Binder design against a Chryseobacterium sorting domain protein

The target is the secretion system C-terminal sorting domain-containing protein from Chryseobacterium sp. PMSZPI.

Target sequence: MITDIRVYPNPVKDILHISNTTSEDYKIFDMGGKLIDSGKLQRGTVNVSSLIKGAYMLQIGEIAKRFIKN

Starting minibinder: DEDLLDIKNWLKKNSGKLRDYSEEELEKQPKVKKVSKKYGKIFEKYSGTIKGLKKAYKKLKKAAKKYSGEERKFVENILLMALMIYFSELLSQ

Computed backbone of the complex, before any changes:
């Protein structure tokens, strides 16, 4: 059974919230396929305030979600 | 649908093979970096619709045939990323 996650807000300015996760490990890729950040969620959140505005892929386990940084 | 079956089969063969490409690793591989610049905007161009998925799949699969070695692996990695996002979004509906 594949468990979906929710990623919010989208677009996001500073703090990305991730719910319904079974993994604490995350990776963020830019649209060019480059890994730009990775680590562990902090109480279900990731601070993305340092990211340049644009679209990104968040990977947690085998689930990937696209989000927009404003 | 023959296109969706082909996509499903490709994903089955390639799932679990997602590779991490850091900026440092791309700088060490100028051929791969050049490919990244050419194909890296696929996420922005194609929607999460079935039509968009089919277009992205056909475009990237055709592009991968032009390359071998690490360049081909990178193009296939972009294709895998696109498919992972699409199917994740489909599951959320």
């Amino acid at each position: 059974m594949i468990t979906d996650i929710r990623v919010y807000p989208n677009p996001v300015k500073d703090i990305l919230h991730i719910s319904n996760t079974t993994s604490e490990d995350y990776k963020i890729f830019d649209m060019g396929g480059k890994l730009i950040d990775s680590g562990k969620l902090q109480r279900g959140t990731v601070n993305v305030s340092s990211l340049i505005k644009g679209a990104y892929m968040l990977q947690i386990g085998e689930i990937a979600k696209r989000f927009i940084k404003n | 649908d023959e296109d969706l079956l082909d996509i499903k089969n490709w994903l089955k063969k390639n799932s679990g093979k997602l590779r991490d490409y850091s900026e440092e690793e791309l700088e060490k591989q100028p051929k791969v970096k050049k490919v990244s610049k050419k194909y890296g905007k696929i996420f922005e161009k194609y929607s999460g619709t079935i039509k968009g998925l089919k277009k992205a799949y056909k475009k990237l699969k055709k592009a991968a045939k032009k390359y071998s070695g690490e360049e081909r692996k990178f193009v296939e990695n972009i294709l895998l990323m696109a498919l992972m996002i699409y199917f994740s979004e489909l599951l959320s509906q």

All structures and binding effects described here are computed predictions, not experimental results.

Q: What does p.Leu18Asp/p.Ser36Tyr do to the starting binder, the first baseline?

A: It is predicted to diminish binding greatly, leaving no reliable pose. In the baseline, loop residue Leu18 rests on target Phe29, and Ser36 in helix 3 hydrogen-bonds to the backbone of target Gly32. A charge beside the aromatic ring, or a bulky ring in the serine's place, could be responsible.

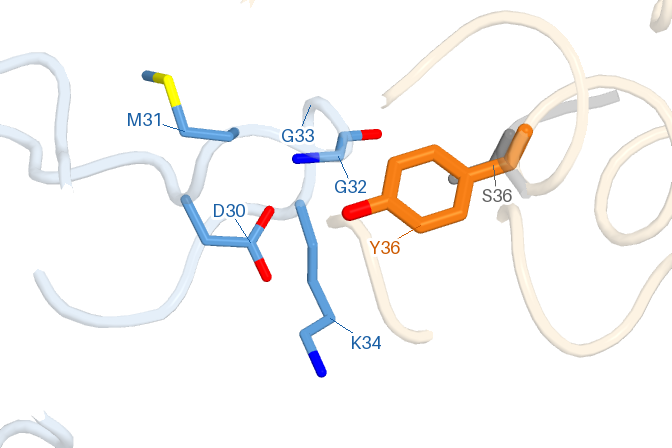
The p.Ser36Tyr edit overlaid on the earlier pose near target Asp30 to Lys34, with the old side chain gray, the new one orange and target residues blue. In every panel, a dashed line is a polar contact in that particular model; only those that persist from model to model count as bonds in the text.

Q: How does p.Asp20Leu/p.Tyr21Arg/p.Ser36Gly/p.Glu44His fare?

A: This variant is predicted to diminish binding sharply and cannot be placed with confidence. In the baseline's loop, Asp20 forms a salt bridge with target Lys27, and Tyr21 pairs backbone to backbone with target Leu35. Glu44 in helix 3 lies against target Met31. Leucine cannot make the bridge and glycine lacks Ser36's hydroxyl, but no single edit can be blamed.

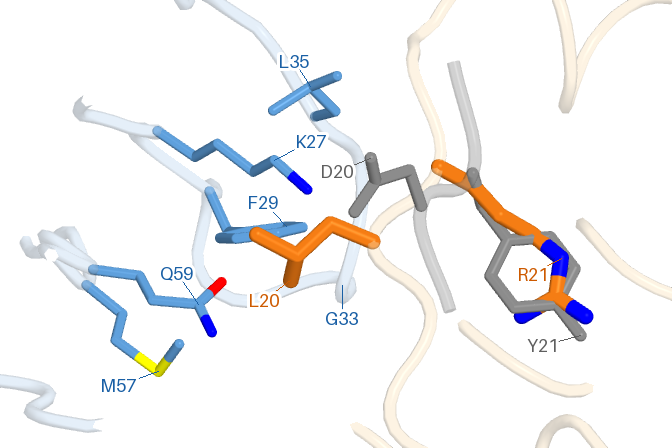
The p.Asp20Leu/p.Tyr21Arg edits overlaid on the earlier pose near target Lys27, Phe29 and Leu35.

Q: What comes of p.Gln29Met/p.Phe43Leu?

A: The pair is predicted to boost binding and becomes the baseline. Binder loop position 29 makes no lasting contact either way. In helix 3, Leu43 meets target Met31 as phenylalanine did, while binder Phe74 newly reaches target Gly33. The smaller leucine may let the helices settle closer, though its effect is not isolated.

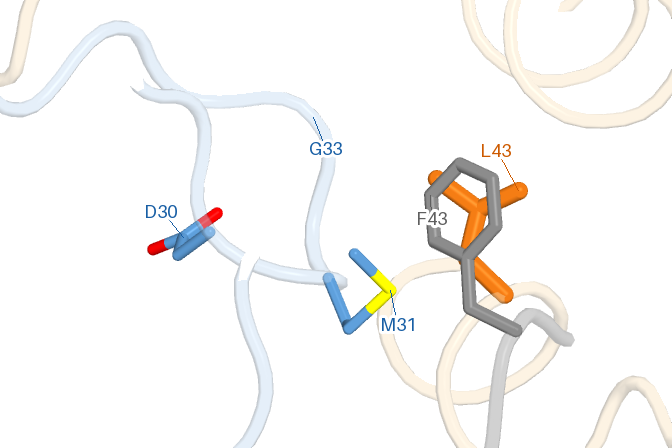
The p.Phe43Leu edit with target Asp30, Met31 and Gly33.

Q: What about p.Ser88Glu/p.Glu89Asp in helix 5?

A: These edits are predicted to diminish binding. Ser88 had hydrogen bonds with target Ala64 and Lys65, and Glu89 a salt bridge with target Arg66. Neither replacement holds a contact, and binder Ser92 loses its bonds to target Asp4 and Lys65. Glutamate may be too large to sit against the strand, and aspartate too short to reach the arginine.

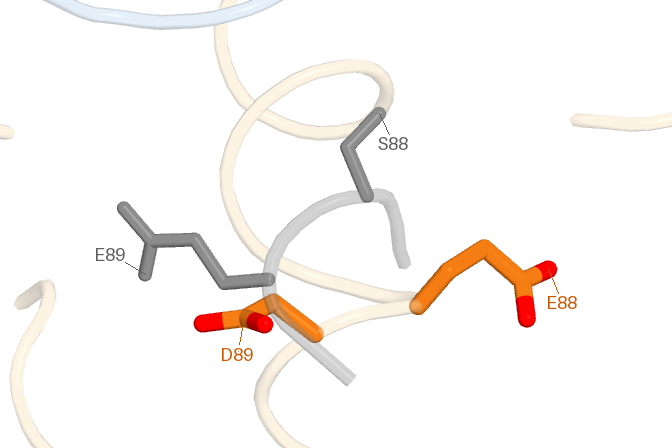
The p.Ser88Glu/p.Glu89Asp edits, with the old binder overlaid on the new pose and no target residue close enough to draw.

Q: And p.Ser36Glu/p.Glu89Phe?

A: The variant is predicted to diminish binding severely, with no dependable pose. Ser36 only grazes target Gly32 in this baseline, but glutamate needs more room. Phenylalanine in helix 5 cannot keep Glu89's salt bridge with target Arg66.

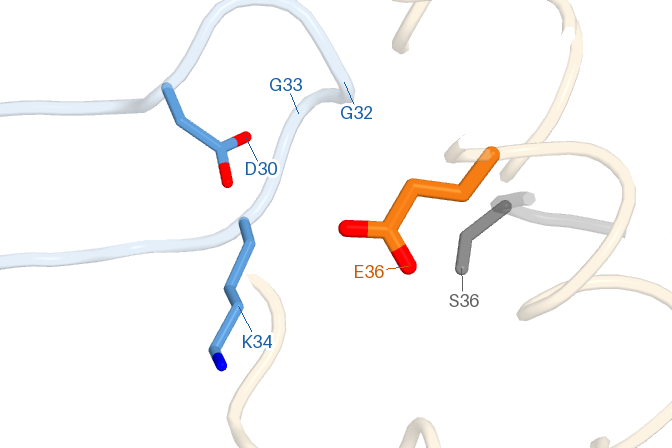
The p.Ser36Glu edit with target Asp30, Gly32, Gly33 and Lys34.

Q: What happens with p.Leu26Thr/p.Ser88Gln?

A: It is predicted to diminish binding. Thr26 in helix 2 still leans on target Lys34, as leucine did. Gln88 merely brushes target Ala64, and the hydrogen bonds of binder Ser88 and Ser92 disappear. Glutamine is uncharged, so the resemblance to Glu88 suggests a problem of size.

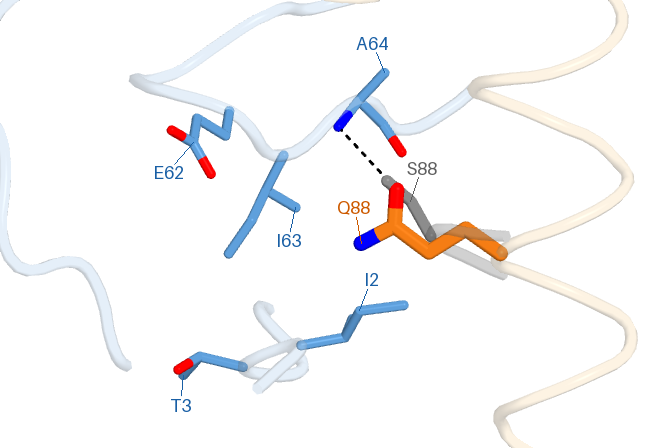
The p.Ser88Gln edit with target Glu62, Ile63 and Ala64.

Q: How does the binder respond to p.Met81Arg/p.Glu89Ala?

A: The change is predicted to diminish binding greatly. Met81 in helix 5 covered target Phe29, Gly33 and Met57. Arginine keeps the Phe29 and Met57 contacts and hydrogen-bonds to target Gln59, but binder Leu18 and Tyr21 lose their hold. Ala89 gives up the bridge to target Arg66. A charge on the hydrophobic patch may cost more than the new bond returns.

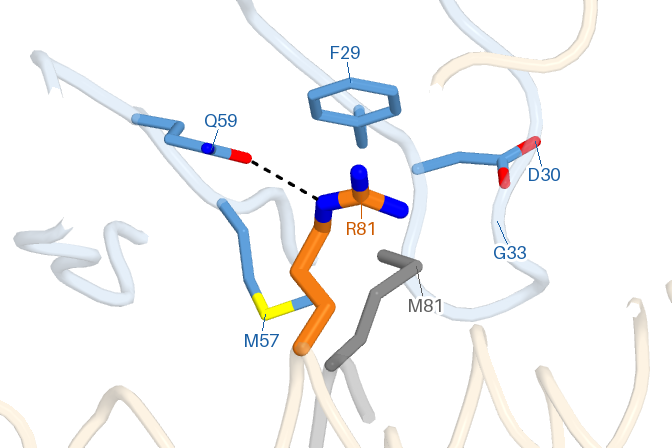
The p.Met81Arg edit with target Phe29, Gly33, Met57 and Gln59.

Q: What follows from p.Tyr21Met/p.Gly48Glu?

A: These loop edits are predicted to diminish binding sharply, and the pose becomes uncertain. Tyr21 bonded to target Leu35 through its backbone, and Gly48 skimmed target Arg66. Those contacts do not explain the loss, though either residue may help shape its loop.

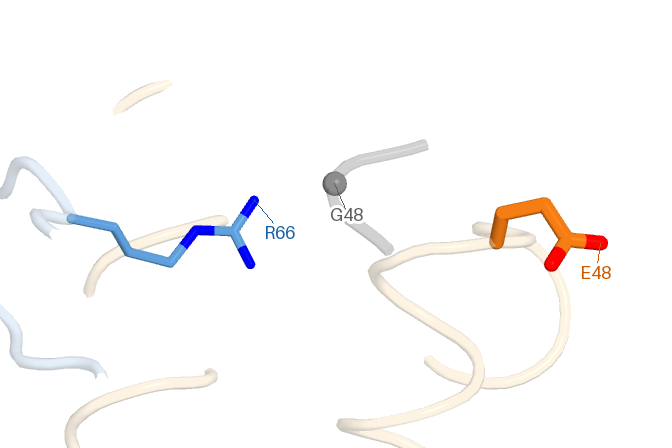
The p.Gly48Glu edit overlaid on the earlier pose near target Arg66.

Q: What is the effect of p.Arg19Trp/p.Ser92Gln?

A: It is predicted to leave binding about the same, and the baseline stays. Trp19 in the loop only grazes target Phe29, as arginine did. Gln92 in helix 5 gives up serine's hydrogen bonds to target Asp4 and Lys65, while binder Ser47 gains one to target Arg66. The Ser92 bonds may therefore be replaceable.

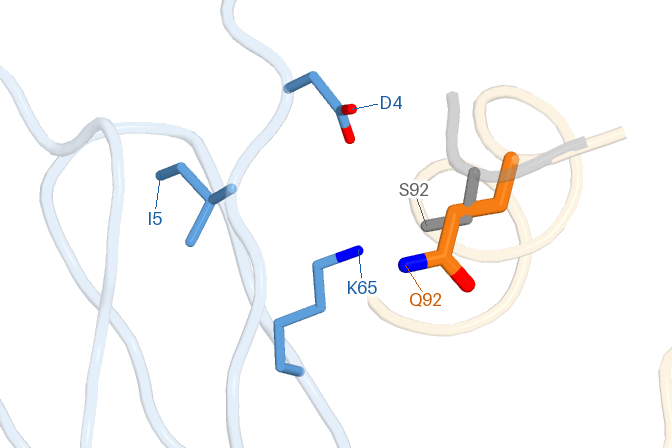
The p.Ser92Gln edit with target Asp4, Ile5 and Lys65.

Q: How does p.Glu23Ala/p.Leu26Phe/p.Met84Glu/p.Leu91Val turn out?

A: The set is predicted to diminish binding heavily and yields no trustworthy pose. In helix 2, Glu23 and Leu26 both held target Lys34, the former by a salt bridge that alanine cannot make. In helix 5, Met84 lay on target Gln59 and Ala64, and Leu91 on target Asp4. Glu84 might also be repelled by target Glu62.

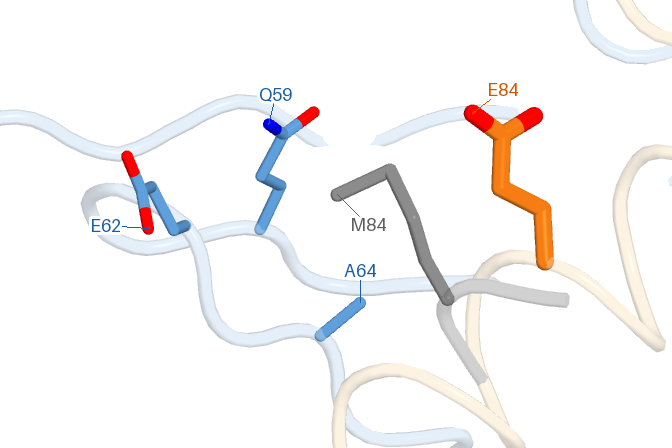
The p.Met84Glu edit with target Gln59, Glu62 and Ala64.

Q: What does p.Tyr46Glu/p.Ile85Asp do?

A: It is predicted to diminish binding greatly, again without a reliable pose. Tyr46 in helix 3 made a backbone hydrogen bond to target Arg66, and Ile85 in helix 5 sat on target Met57 and Arg66. Burying aspartate against methionine is probably costly, even with an arginine nearby.

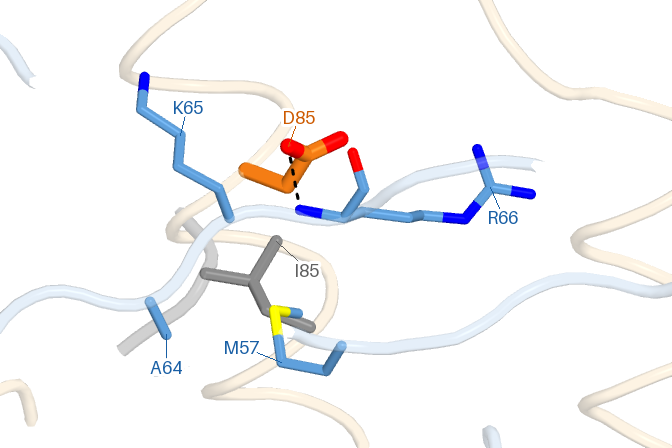
The p.Ile85Asp edit with target Met57, Ala64, Lys65 and Arg66.

Q: What about p.Phe74Leu/p.Ile78Ser?

A: This helix 5 pair is predicted to boost binding greatly and becomes the baseline. Phe74 pressed on target Gly33, whereas leucine just brushes Gly32, and Ser78 loses isoleucine's faint touch on that same Gly32. Helix 1 now engages, with binder Lys8 on target Ile2 and binder Ser15 on target Glu62. Less bulk beside the glycine loop may let the binder reseat.

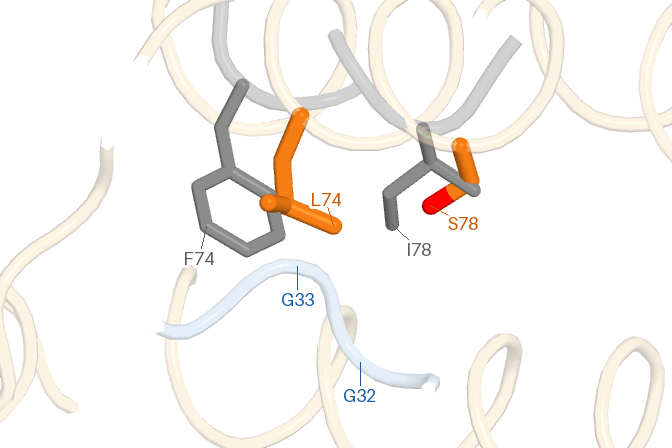
The p.Phe74Leu/p.Ile78Ser edits with target Gly32 and Gly33.

Q: How does p.Tyr21Phe/p.Glu23Asp/p.Gly40Ala/p.Glu44Val fare?

A: It is predicted to diminish binding sharply. Asp23 keeps the salt bridge to target Lys34, but Phe21 loses the backbone bond to target Leu35. In helix 3, Ala40 loses glycine's light touch on target Met31 and Gly32, and Val44 loses glutamate's contacts with target Met31, Ala55 and Arg66. The added methyl at 40 may push the helix away.

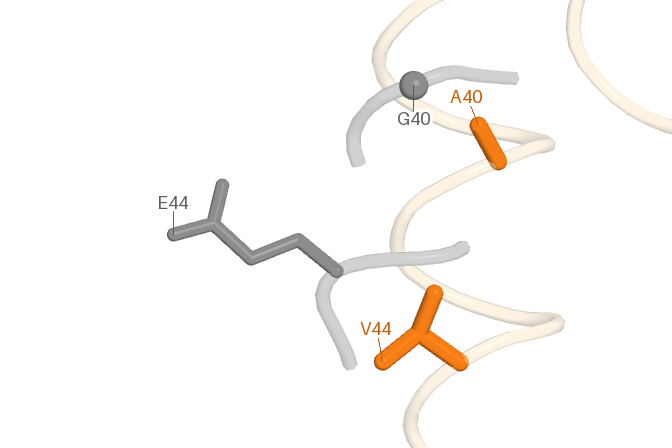
The p.Glu44Val/p.Gly40Ala edits, with the old binder overlaid on the new pose and no target residue close enough to draw.

Q: What comes of p.Leu5Glu/p.Ser78Ile/p.Leu83Ala/p.Ile85Leu?

A: The combination is predicted to boost binding and is carried forward. Binder positions 5 (helix 1) and 83 (helix 5) stay off the interface. The restored Ile78 rests on target Gly32, suggesting that serine was not essential to the earlier gain. Ile85 met only target Met57, but leucine also reaches Ala64, Lys65 and Arg66, a plausible though unisolated benefit. Binder Glu44 gains a bond to the backbone of target Ala55.

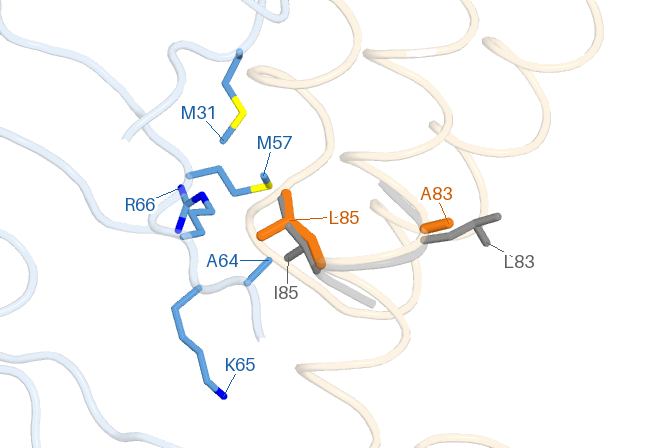
The p.Ile85Leu/p.Leu83Ala edits with target Met57, Ala64, Lys65 and Arg66.

Q: And p.Tyr21Glu/p.Ser36Met/p.Glu44Lys/p.Ser47Asp?

A: Together they are predicted to diminish binding severely. Each edited position loses a hydrogen bond: binder 21 to target Leu35, 36 to Gly32, 44 to Ala55 and 47, in helix 3, to Arg66. Met36 finds target Lys34 and Lys44 still meets target Met31, but packing apparently cannot replace those bonds.

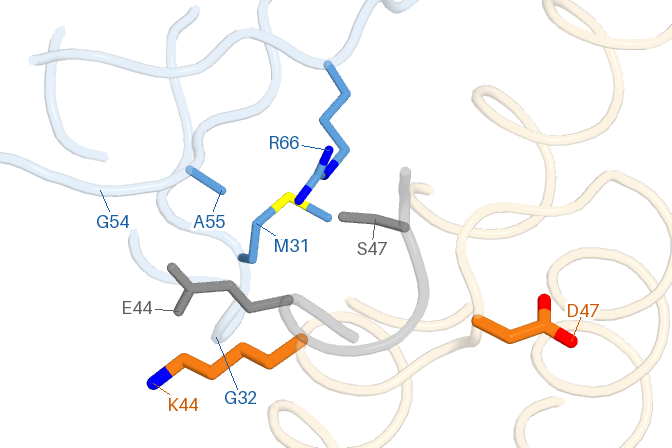
The p.Glu44Lys/p.Ser47Asp edits with target Met31, Ala55 and Arg66.

Q: What happens with p.Ser15Met/p.Ser88Leu?

A: The variant is predicted to diminish binding. Met15 in helix 1 keeps target Glu62 and adds Ile63 and a backbone bond to Gln59. Leu88 lies on target Ile63 and Ala64 but cannot make serine's side-chain hydrogen bond, and binder Ser92 comes loose again. Position 88 seems to suit a small hydroxyl.

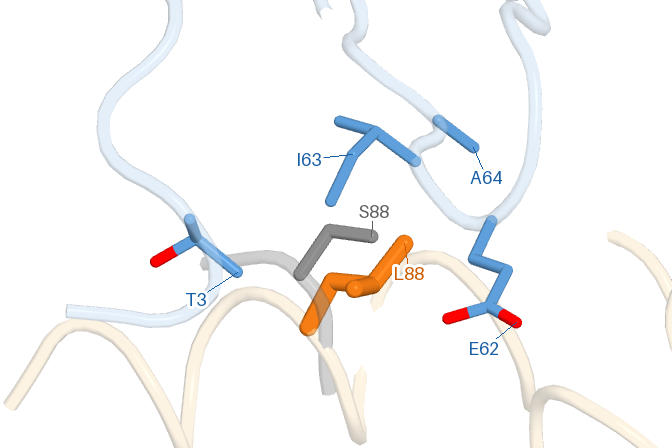
The p.Ser88Leu edit with target Glu62, Ile63 and Ala64.

Q: What is the effect of p.Gly40Val/p.Gly48Gln?

A: It is predicted to diminish binding greatly. Gln48 skims target Arg66 as glycine did. Val40 presses more closely on target Met31 and Gly32, but binder Ser36 and Glu44 lose their hydrogen bonds on either side. The valine may act as a wedge under helix 3.

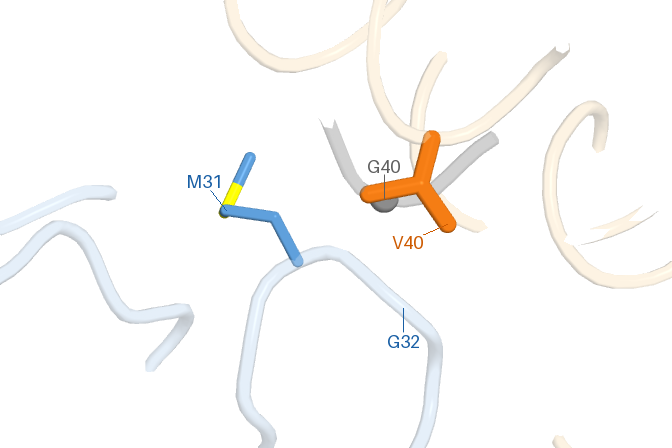
The p.Gly40Val edit with target Met31 and Gly32.

Q: How does p.Leu11Met/p.Glu44Gly turn out?

A: These edits are predicted to diminish binding. Met11 in helix 1 loses leucine's light contacts with target Ile2, Glu62 and Ile63, and binder Lys8 and Ser15 also detach. Gly44 only grazes target Met31, having no side chain to bond with target Ala55. Either loss could matter.

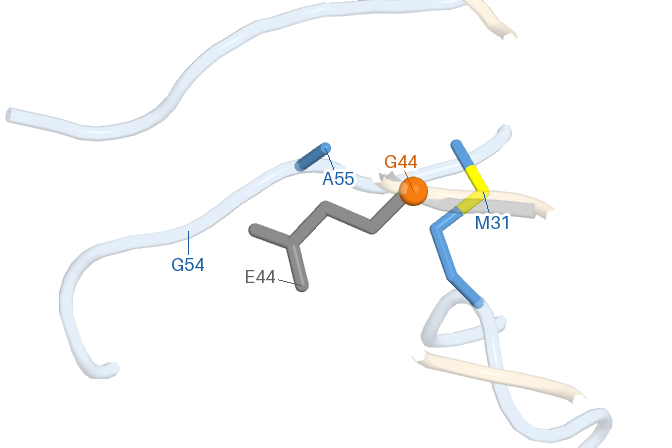
The p.Glu44Gly edit with target Met31, Gly54 and Ala55.

Q: What does p.Gly48Ala/p.Leu85Tyr do?

A: The pair is predicted to diminish binding. Ala48 still brushes target Arg66, and Tyr85 meets the same target residues as leucine. However, binder Lys8, Ser15 and Asp20 lose contact with target Ile2, Glu62 and Lys27, respectively. The larger ring may tilt the binder, or the loop may need its glycine.

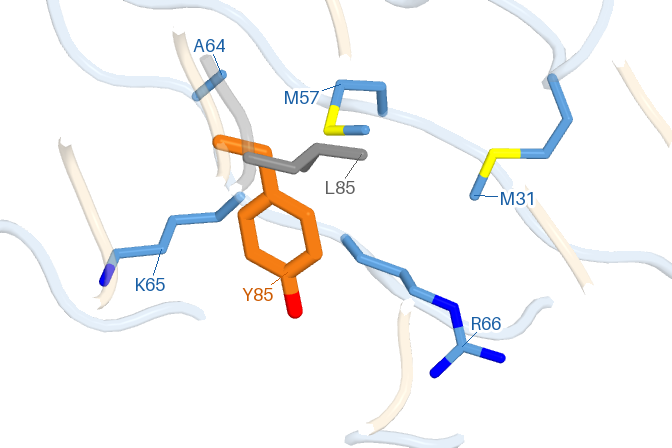
The p.Leu85Tyr edit with target Met57, Ala64, Lys65 and Arg66.

The best design carries p.Leu5Glu/p.Gln29Met/p.Phe43Leu/p.Phe74Leu/p.Leu83Ala/p.Ile85Leu relative to the start. It is predicted to bind far better, with a confidently modelled interface.

Final minibinder: DEDLEDIKNWLKKNSGKLRDYSEEELEKMPKVKKVSKKYGKILEKYSGTIKGLKKAYKKLKKAAKKYSGEERKLVENILLMAAMLYFSELLSQ

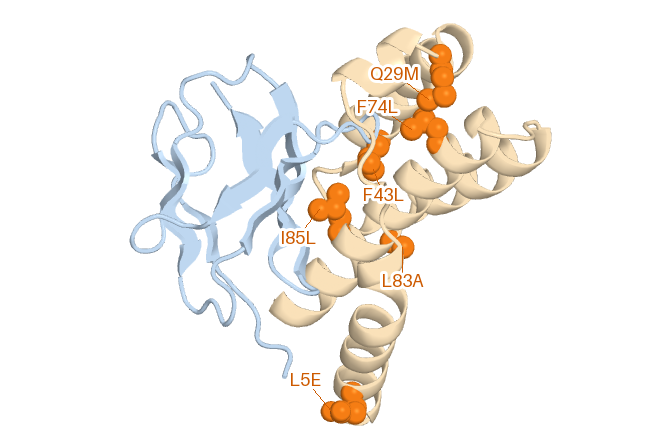
The final complex, with the target pale blue, the binder pale orange and side chains that differ from the start as orange spheres.

Q: What does this target want from a binder?

A: Every variant combines edits, so preferences at single positions are inferences. The predictions favor uncharged, medium-sized hydrophobic side chains over target Phe29, Met31, Met57 and Ala64, supplied by binder Leu18, Leu43, Met81, Met84 and Leu85. Beside target Gly32 and Gly33, they favor leucine at binder 74 and accept isoleucine at 78.

Around this core, they favor acidic residues at binder 20 and 23 for target Lys27 and Lys34, and Tyr21 pairing its backbone with target Leu35. Binder Ser36, Glu44 and Ser88 hydrogen-bond to the target backbone at Gly32, Ala55 and Ala64, while binder Ser47 meets target Arg66.

The predictions disfavor charges at binder 18, 81, 84 and 85, larger side chains at 36 and 88, and replacing the glycines at 40 and 48. Extra contact at one position often accompanies weaker predicted binding when contacts elsewhere are lost.